# Antibody Fv replacements against an AlpA family phage regulatory protein

Target, from Pseudoxanthomonas winnipegensis: MNTQPEELATLKRVREMTGMGTTYIYTMRGDPKNPFPAHIKVGRRSMWVVSEVHAWIHRQIDSSRDKV

Starting Fv, each chain numbered sequentially: VH: QVQLVQSGAEVKKPGSSVKVSCKASGGGFNDYLVSWVRQAPGQGLEWMGWILAVVGATNYAQKFQGRVIITADESSNTAYMELNSLKSEDTAVYYCAKVGPPEEEDDDGTPVFGIQIWGQGTMVTVSS VL: DIVLTQTPLSLPVSLGDQASISCRSSQSVKNYDGDDMLHWYLQKPGQSPKLLIYKVSNRYSGVPDRFSGSGSGTDFTLKISRVEAEDLGVYFCSQTDVNSPTTFGAGTKLELK

The predicted pose of the binder on its target:
């Protein structure tokens, strides 16, 4: 059971967390194998759930390392 | 500022293939899509597909699925569009184009994905 | 695929006239943010298309303020308040989002009477 509070991140922070650019973040939501998490709207502002971004990062790491 | 320079005009026979190149200068392909759009003489614009070069991800228009291959070489900042099994109706000017957010972003962080920069076009003529 | 229907296909004008071009979509052009992803391009003779207006009403960098866009739902309009010679050419509407196929209207040729 996850007891950590959820955090929301701006696009700028998501870019810093992942090393990915804006185009990647929005385009790869459509990746059928490992979609980038969709943002939510808080007013006009787009925000990402930090735990979802971390989960995506972990799946990238696992995918890269599964070959050997 | 990014500029897109395409390879020269080509004349092809039906049944053959063509590979058009698109070289970026003044910046790389890292954080935008390279889209390919064609225009037959006297006709409108037709989207063929795009590539996100940083990961090699592609999306093709259904009409061209199976005939088009879009690739990128990050070391040379060059994208390629290959169209196979050419027919006379494939005669067109082929454009590469940059798709990405505008240079000025709002504080709300919502990007805009219009086609911002177009290459000069490559005329491909398919005739027997 | 989303079909975009432009009217008129040809628009003869005199310099200084106001011009108005319509684009109707076969279905919603909203992305998941609720933004209408409808854009306008100008293609001058012998040139590549150039972006004028993005997301219905936003002028791209360097576009004069005589160009304005409006619309909602499936009905969109481009207006030119005072046509200048440099404005002549073919105008295309387009819907473009990174998660769906791009489509274009057939074009509207703005030409001198």
């Amino acid at each position: 059971m996850n007891t950590q509070p959820e955090e929301l991140a701006t696009l700028k922070r998501v870019r810093e967390m992942t090393g990915m650019g804006t185009t990647y973040i929005y385009t790869m939501r459509g990746d059928p194998k490992n979609p980038f998490p969709a943002h939510i709207k808080v007013g006009r502002r787009s925000m990402w759930v930090v735990s979802e971004v971390h989960a995506w990062i972990h799946r990238q790491i696992d995918s890269s390392r599964d070959k050997v | 500022q990014v500029q897109l320079v395409q390879s020269g005009a080509e004349v092809k026979k039906p049944g053959s293939s063509v590979k058009v190149s698109c070289k970026a200068s003044g910046g790389g392909f890292n954080d935008y899509l390279v889209s390919w759009v064609r225009q037959a003489p006297g006709q409108g614009l037709e989207w063929m597909g795009w590539i996100l070069a940083v990961v090699g991800a592609t999306n093709y228009a259904q009409k061209f699925q199976g005939r088009v291959i879009i690739t990128a070489d990050e070391s040379s900042n060059t994208a390629y569009m290959e169209l196979n099994s050419l027919k006379s109706e494939d005669t067109a000017v082929y454009y590469c184009a940059k798709v990405g957010p505008p240079e000025e972003e709002d504080d709300d962080g919502t990007p805009v994905f219009g086609i911002q920069i177009w290459g000069q076009g490559t005329m491909v003529t398919v005739s027997s | 695929d989303i079909v975009l229907t432009q009217t008129p296909l040809s628009l003869p004008v005199s310099l200084g006239d106001q011009a108005s071009i319509s684009c109707r979509s076969s279905q919603s052009v909203k992305n998941y943010d609720g933004d209408d992803m409808l854009h306008w391009y100008l293609q001058k003779p012998g040139q590549s298309p150039k972006l004028l207006i993005y997301k219905v009403s936003n002028r791209y960098s360097g576009v004069p303020d005589r160009f304005s866009g409006s619309g909602s739902g499936t009905d969109f309009t481009l207006k030119i308040s005072r046509v200048e010679a440099e404005d002549l050419g073919v105008y295309f509407c387009s819907q473009t989002d990174v998660n769906s196929p791009t489509t274009f209207g057939a074009g509207t040729k703005l030409e001198l009477k």

All structures and outcomes here were computed, and none was measured experimentally.

## VH W50→N, VH D108→Q, VL V98→T

VH W50 lay against target T27, VH D108 formed a salt bridge with target R44, and VL V98 contacted target Y26 and T27. The mutant scored below its parent, the starting Fv. N50 made no lasting contact, Q108 hydrogen-bonded to R44 instead, and T98 reached only T27. Reduced nonpolar coverage may explain the decline.

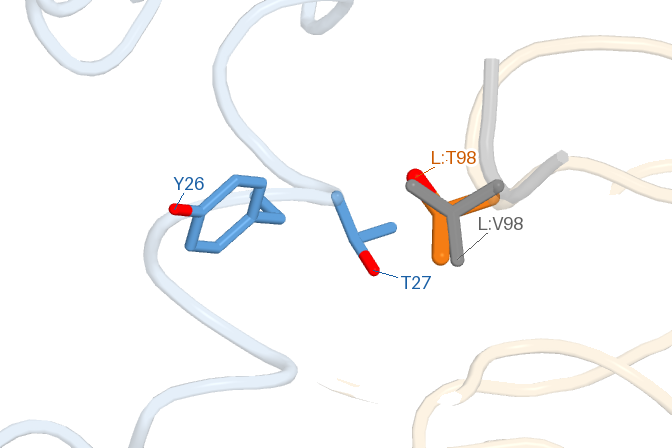
VL V98→T beside target Y26 and T27, with the old side chain gray, the new one orange and the target blue. Only one of the repeated predictions is pictured each time, with dashes for its possible hydrogen bonds; a bond that most other predictions lack is treated as absent in the text.

## VH A57→L, VH D107→E, VH D108→P, VL D33→R

VH A57 touched target M28, VH D107 grazed target R45, VH D108 paired with target R44, and VL D33 met target H39 and K41. Predicted binding was reduced, and no reliable pose emerged. Removing one acid and reversing another's charge plausibly suited this basic surface poorly.

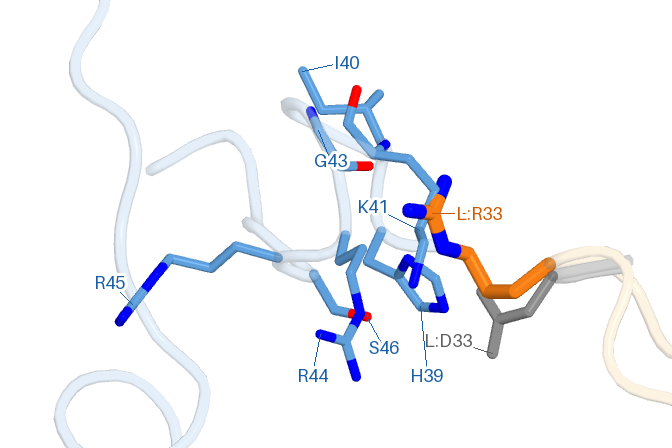
VL D33→R, overlaid on the parent's pose, near target H39, K41 and R44.

## VH N30→S, VH D108→E

VH N30 had no stable contact, while VH D108 bridged to target R44. Predicted binding was essentially unchanged, and the parent stayed. S30 remained uninvolved, and E108 rested against R44 without the salt bridge, suggesting that this bridge was dispensable.

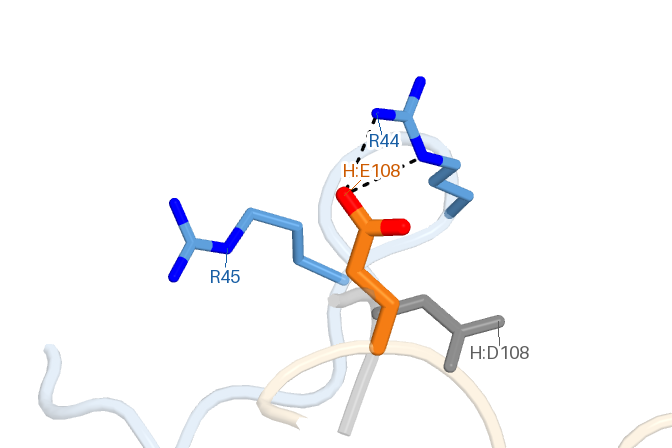
VH D108→E with target R44 and R45.

## VH D107→T, VH D108→N

These VH aspartates respectively brushed target R45 and paired with target R44. Neutralizing both was predicted to be tolerated, though not enough to displace the parent. T107 lost contact and N108 only skimmed R44, so neither charge appeared essential.

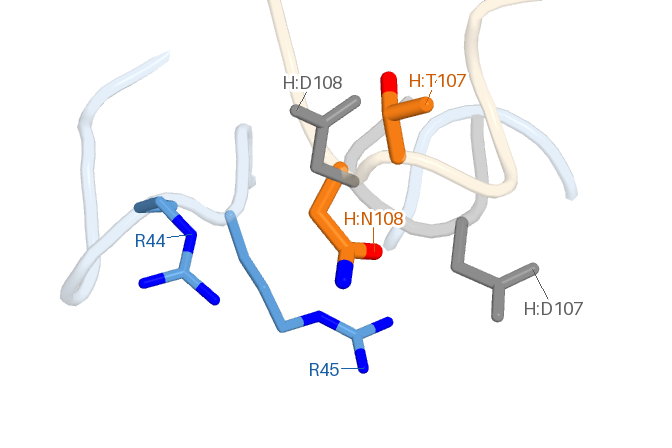
VH D107→T and D108→N near target R44 and R45.

## VH L52→S, VL D33→T

VH L52 nestled against target Y24, T27 and M28, and VL D33 hydrogen-bonded to target H39 beside K41. The mutant scored far below the parent and had no dependable pose. Serine probably could not cover leucine's hydrophobic patch, although the lost acid may also have mattered.

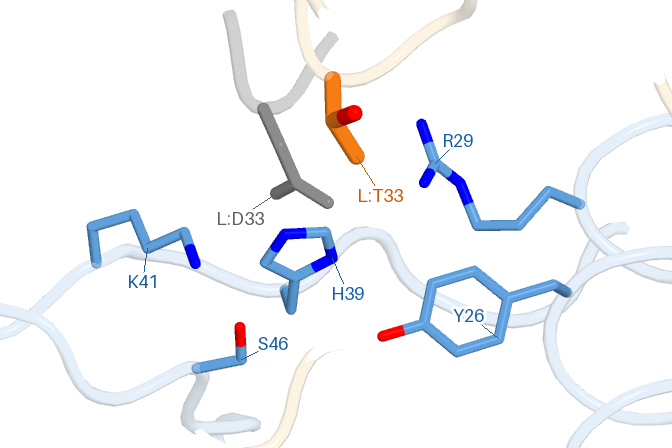
VL D33→T with target R29, H39 and K41.

## VH A57→K, VH G100→S, VH D108→E

VH A57 contacted target M28, VH G100 lightly touched target T23, and VH D108 bridged to target R44. The combination was predicted to be advantageous and became the parent. K57 formed a salt bridge with target D31, S100 still only grazed T23, and E108 kept the R44 bridge while adding a backbone-to-backbone hydrogen bond with target S46. Since D108→E had brought no gain alongside N30→S, the lysine's new charge pair was a plausible contributor, though it was never tested alone.

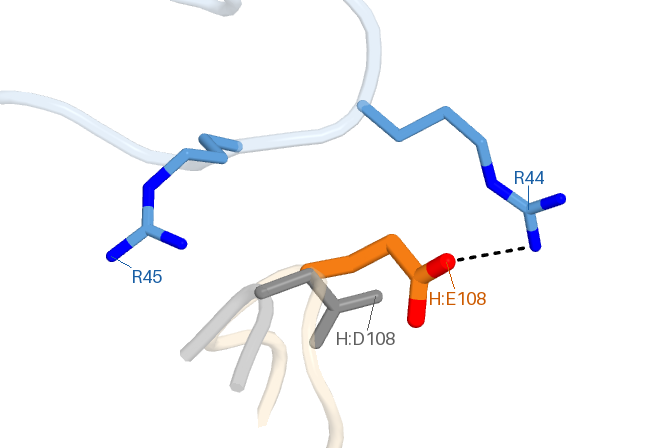
VH D108→E alongside target R44 and R45.

## VH L33→I, VH D107→Y, VL D33→L, VL N99→D

VH L33 lay on target T23, and VH D107 now lacked stable contacts. VL D33 engaged target H39 and K41, while VL N99 skimmed target Y26, T27, R29 and G30. Together the replacements were predicted to be damaging. VH I33 retained T23, and Y107 and D99 made only glancing contacts. VL L33 touched H39 but lost the hydrogen bond and K41, and VL Y32 slipped off H39, suggesting that this edge preferred a polar partner.

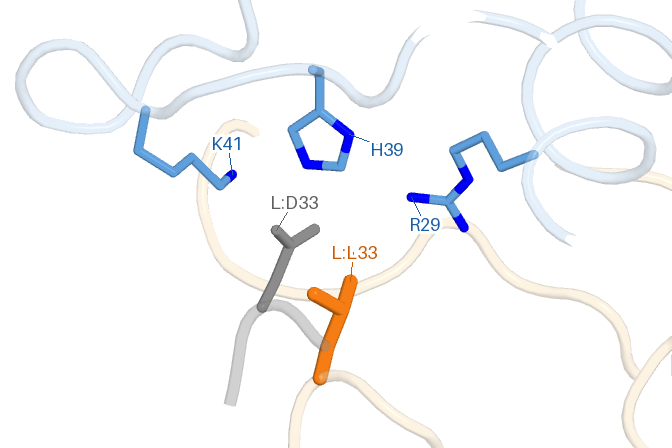
VL D33→L near target R29, H39 and K41.

## VH D31→L, VH K57→L, VH G109→W, VL N99→D

VH D31 made a backbone hydrogen bond to target T23, and VH K57 paired with target D31. VH G109 brushed target L11, Y26 and S46, and VL N99 brushed target Y26, T27, R29 and G30. Predicted binding was sharply reduced. With no trustworthy pose, the cause remained uncertain, but the leucines removed charged interface side chains and tryptophan may have crowded the glycine's site.

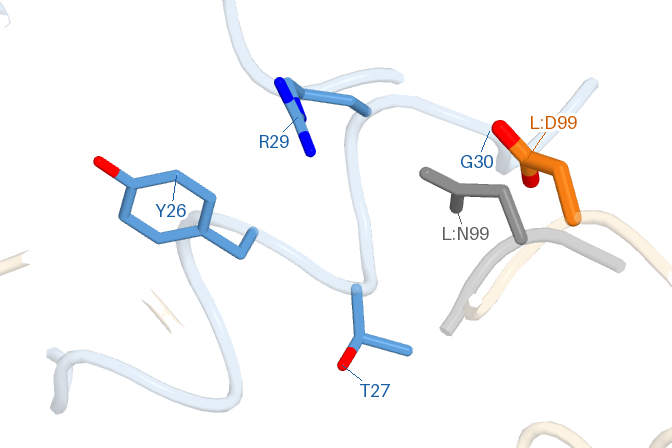
VL N99→D, overlaid on the parent's pose, with target Y26, T27, R29 and G30.

## VH G109→D, VH G114→V, VL S100→F, VL P101→R

Only VH G109 touched the target, lightly, at L11, Y26 and S46. This mutant scored above the parent and replaced it. D109 bridged to target R44, and VL F100 settled against target Y26 and T27, while V114 and R101 made no stable contact. Elsewhere, VH E105 hydrogen-bonded to target T22, VH T110 reached Y26 and VL D33 bridged to target K41, although VL V98 left Y26. Better charge pairing and aromatic packing could both have helped.

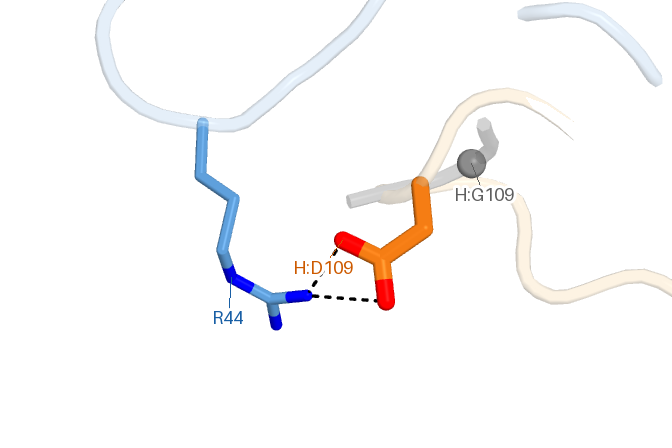
VH G109→D with target R44.

## VH Y32→F, VH L52→P

VH Y32 just reached target T23, whereas VH L52 covered target Y24, T27 and M28. The pair was predicted to be severely damaging. F32 behaved like the tyrosine, but P52 lost steady contact, and VH K57 lost its bridge to target D31. Proline's short, constrained ring probably could not fill the leucine's place.

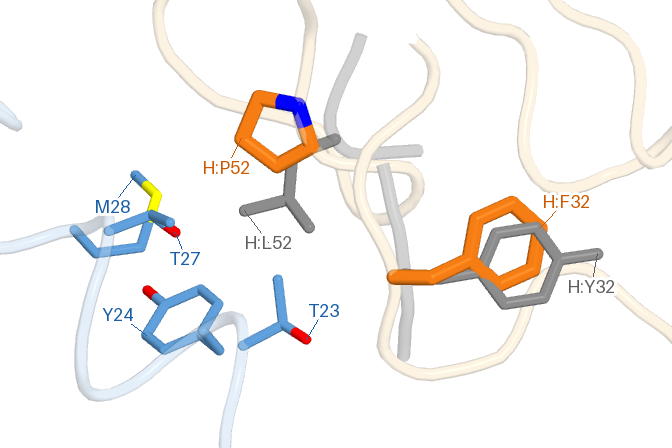
VH L52→P and Y32→F with target T23, Y24, T27 and M28.

## VH A53→P, VH P102→V

Neither VH residue had a lasting target contact. Predicted binding was improved, and both replacements were carried forward. The new side chains also stayed off the target, but VH D31 gained a hydrogen bond to the target Y24 backbone and VH K57 one to the target T27 backbone. VH T110 and VL D33 lost hydrogen bonds to target S46 and H39, respectively. The benefit may have come indirectly, through loop shape.

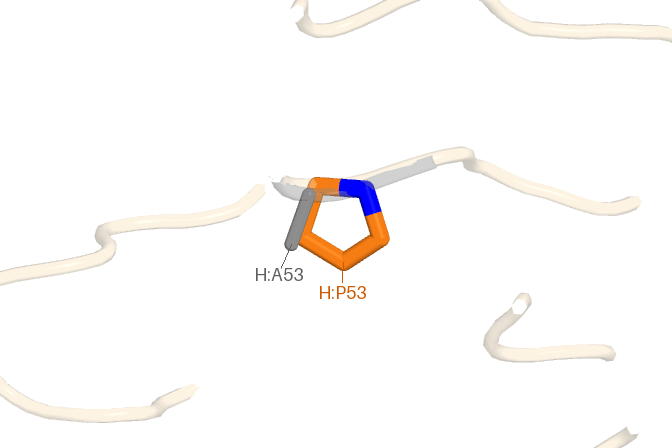
VH A53→P, with no target residue near enough to be drawn.

## VH V54→I, VH V114→F, VL F100→P

VH V54 grazed target Y24, VH V114 had no stable contact, and VL F100 lay against target Y26 and T27. The mutant scored about level with the parent, which was retained. I54 and F114 added no contacts, P100 only brushed T27, and VH E105 left target T22. The contacts did not explain why these losses were tolerated.

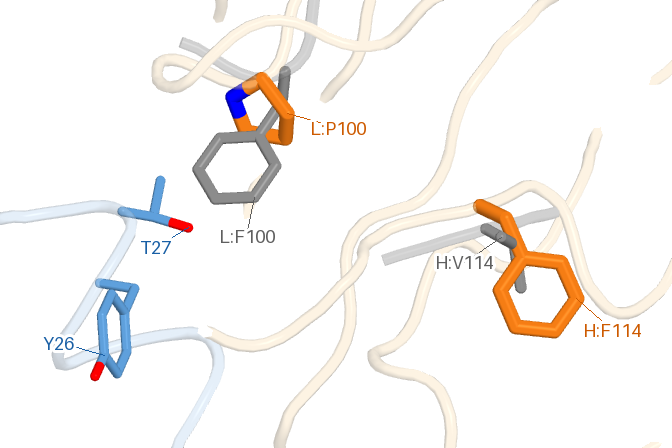
VL F100→P and VH V114→F with target Y26 and T27.

## VH Y32→S, VH L33→S, VH L52→I

VH Y32 brushed target T23, VH L33 pressed against it, and VH L52 spanned target Y24, T27 and M28. Predicted binding was reduced. Both serines merely skimmed T23, and I52 kept T27 and M28 but missed Y24. The hydrogen bonds from VH D31 and K57 to the target Y24 and T27 backbones also disappeared. Side-chain shape, as well as hydrophobicity, probably mattered along this helix.

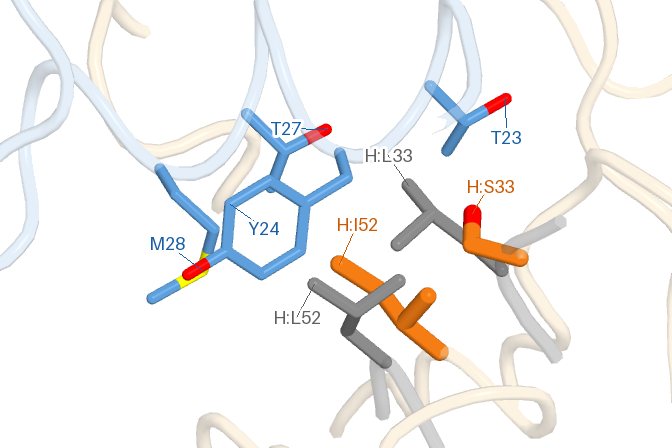
VH L52→I and L33→S beside target T23, Y24, T27 and M28.

## VH V55→Q, VH K57→I, VH P111→R, VL Y32→R

VH V55 touched target Y24 and M28, VH K57 engaged target T27, M28 and D31, and VH P111 lay on target T22 and Y26. VL Y32 hydrogen-bonded to target R29 and touched H39. The set was predicted to be damaging. Q55 kept only Y24 and I57 only M28, while R111 preserved the proline's contacts. VL R32 sat close to the like-charged R29, and VH E105 lost its bridge to target R15. Repulsion and lost salt bridges were likely causes.

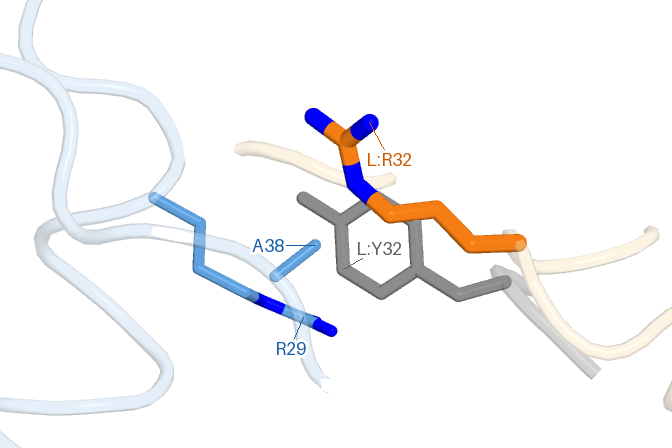
VL Y32→R near target R29 and A38, with the parent overlaid on the mutant's pose.

## VH L52→P, VH T110→E

VH L52 contacted target Y24, T27 and M28, and VH T110 rested on target Y26. The mutant fell far below the parent in predicted binding. E110 kept Y26 and gained a salt bridge with target R29, but P52 held only Y24, and VH D31 and K57 again lost hydrogen bonds to the target backbone. Both mutants carrying P52 fared much worse, pointing to the proline as the likelier cause.

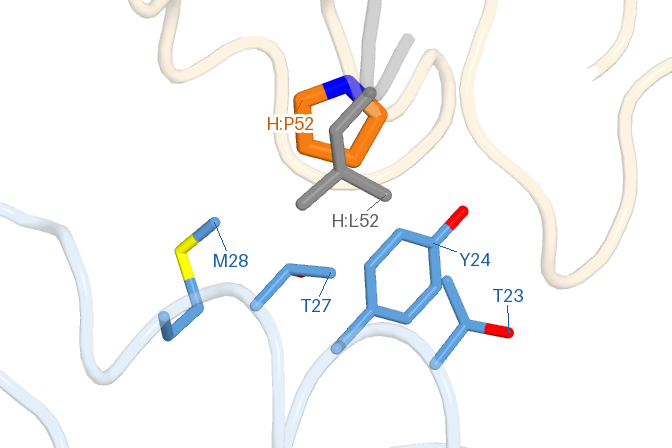
VH L52→P with target T23, Y24, T27 and M28.

## Overall design and target preferences

The best design combined VH A53→P, A57→K, G100→S, P102→V, D108→E, G109→D and G114→V with VL S100→F and P101→R. It scored far above the starting Fv, with a moderately confident predicted interface.

Final sequence: VH: QVQLVQSGAEVKKPGSSVKVSCKASGGGFNDYLVSWVRQAPGQGLEWMGWILPVVGKTNYAQKFQGRVIITADESSNTAYMELNSLKSEDTAVYYCAKVSPVEEEDDEDTPVFVIQIWGQGTMVTVSS VL: DIVLTQTPLSLPVSLGDQASISCRSSQSVKNYDGDDMLHWYLQKPGQSPKLLIYKVSNRYSGVPDRFSGSGSGTDFTLKISRVEAEDLGVYFCSQTDVNFRTTFGAGTKLELK

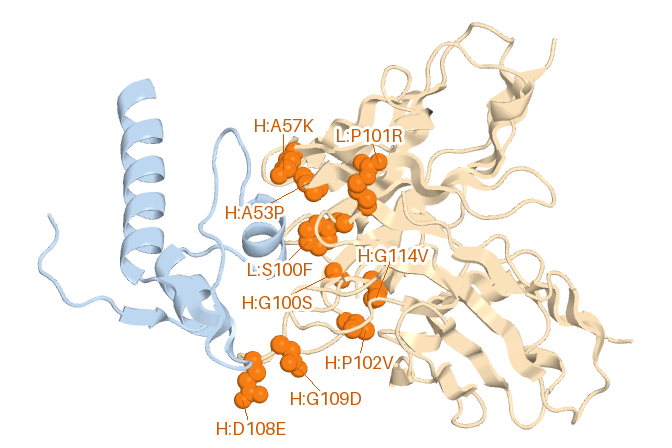
The final complex, with the target pale blue, the Fv pale orange and side chains that differ from the start as orange spheres.

The predictions favored nonpolar coverage of the target helix from T22 to M28, supplied by VH L33, W50, L52, V55, P111 and F113. Leucine at VH 52 had the strongest support, as every mutant replacing it scored lower, though always with other replacements present. VH D31 added hydrogen bonds to the backbone of target T22, T23 and Y24.

Around that core, the predictions favored complementary polar groups: VH K57 at target D31, VL Y32 at target R29, and acids at VH 105, VH 109 and VL 33 facing target R15, R44 and K41, respectively. VH 107, VH 108 and VL 100 appeared more permissive. The models argued against serine or proline at VH 52, uncharged hydrophobic residues at VH 57, losing the acid at VL 33, and arginine at VL 32 or 33 beside the target's basic surface.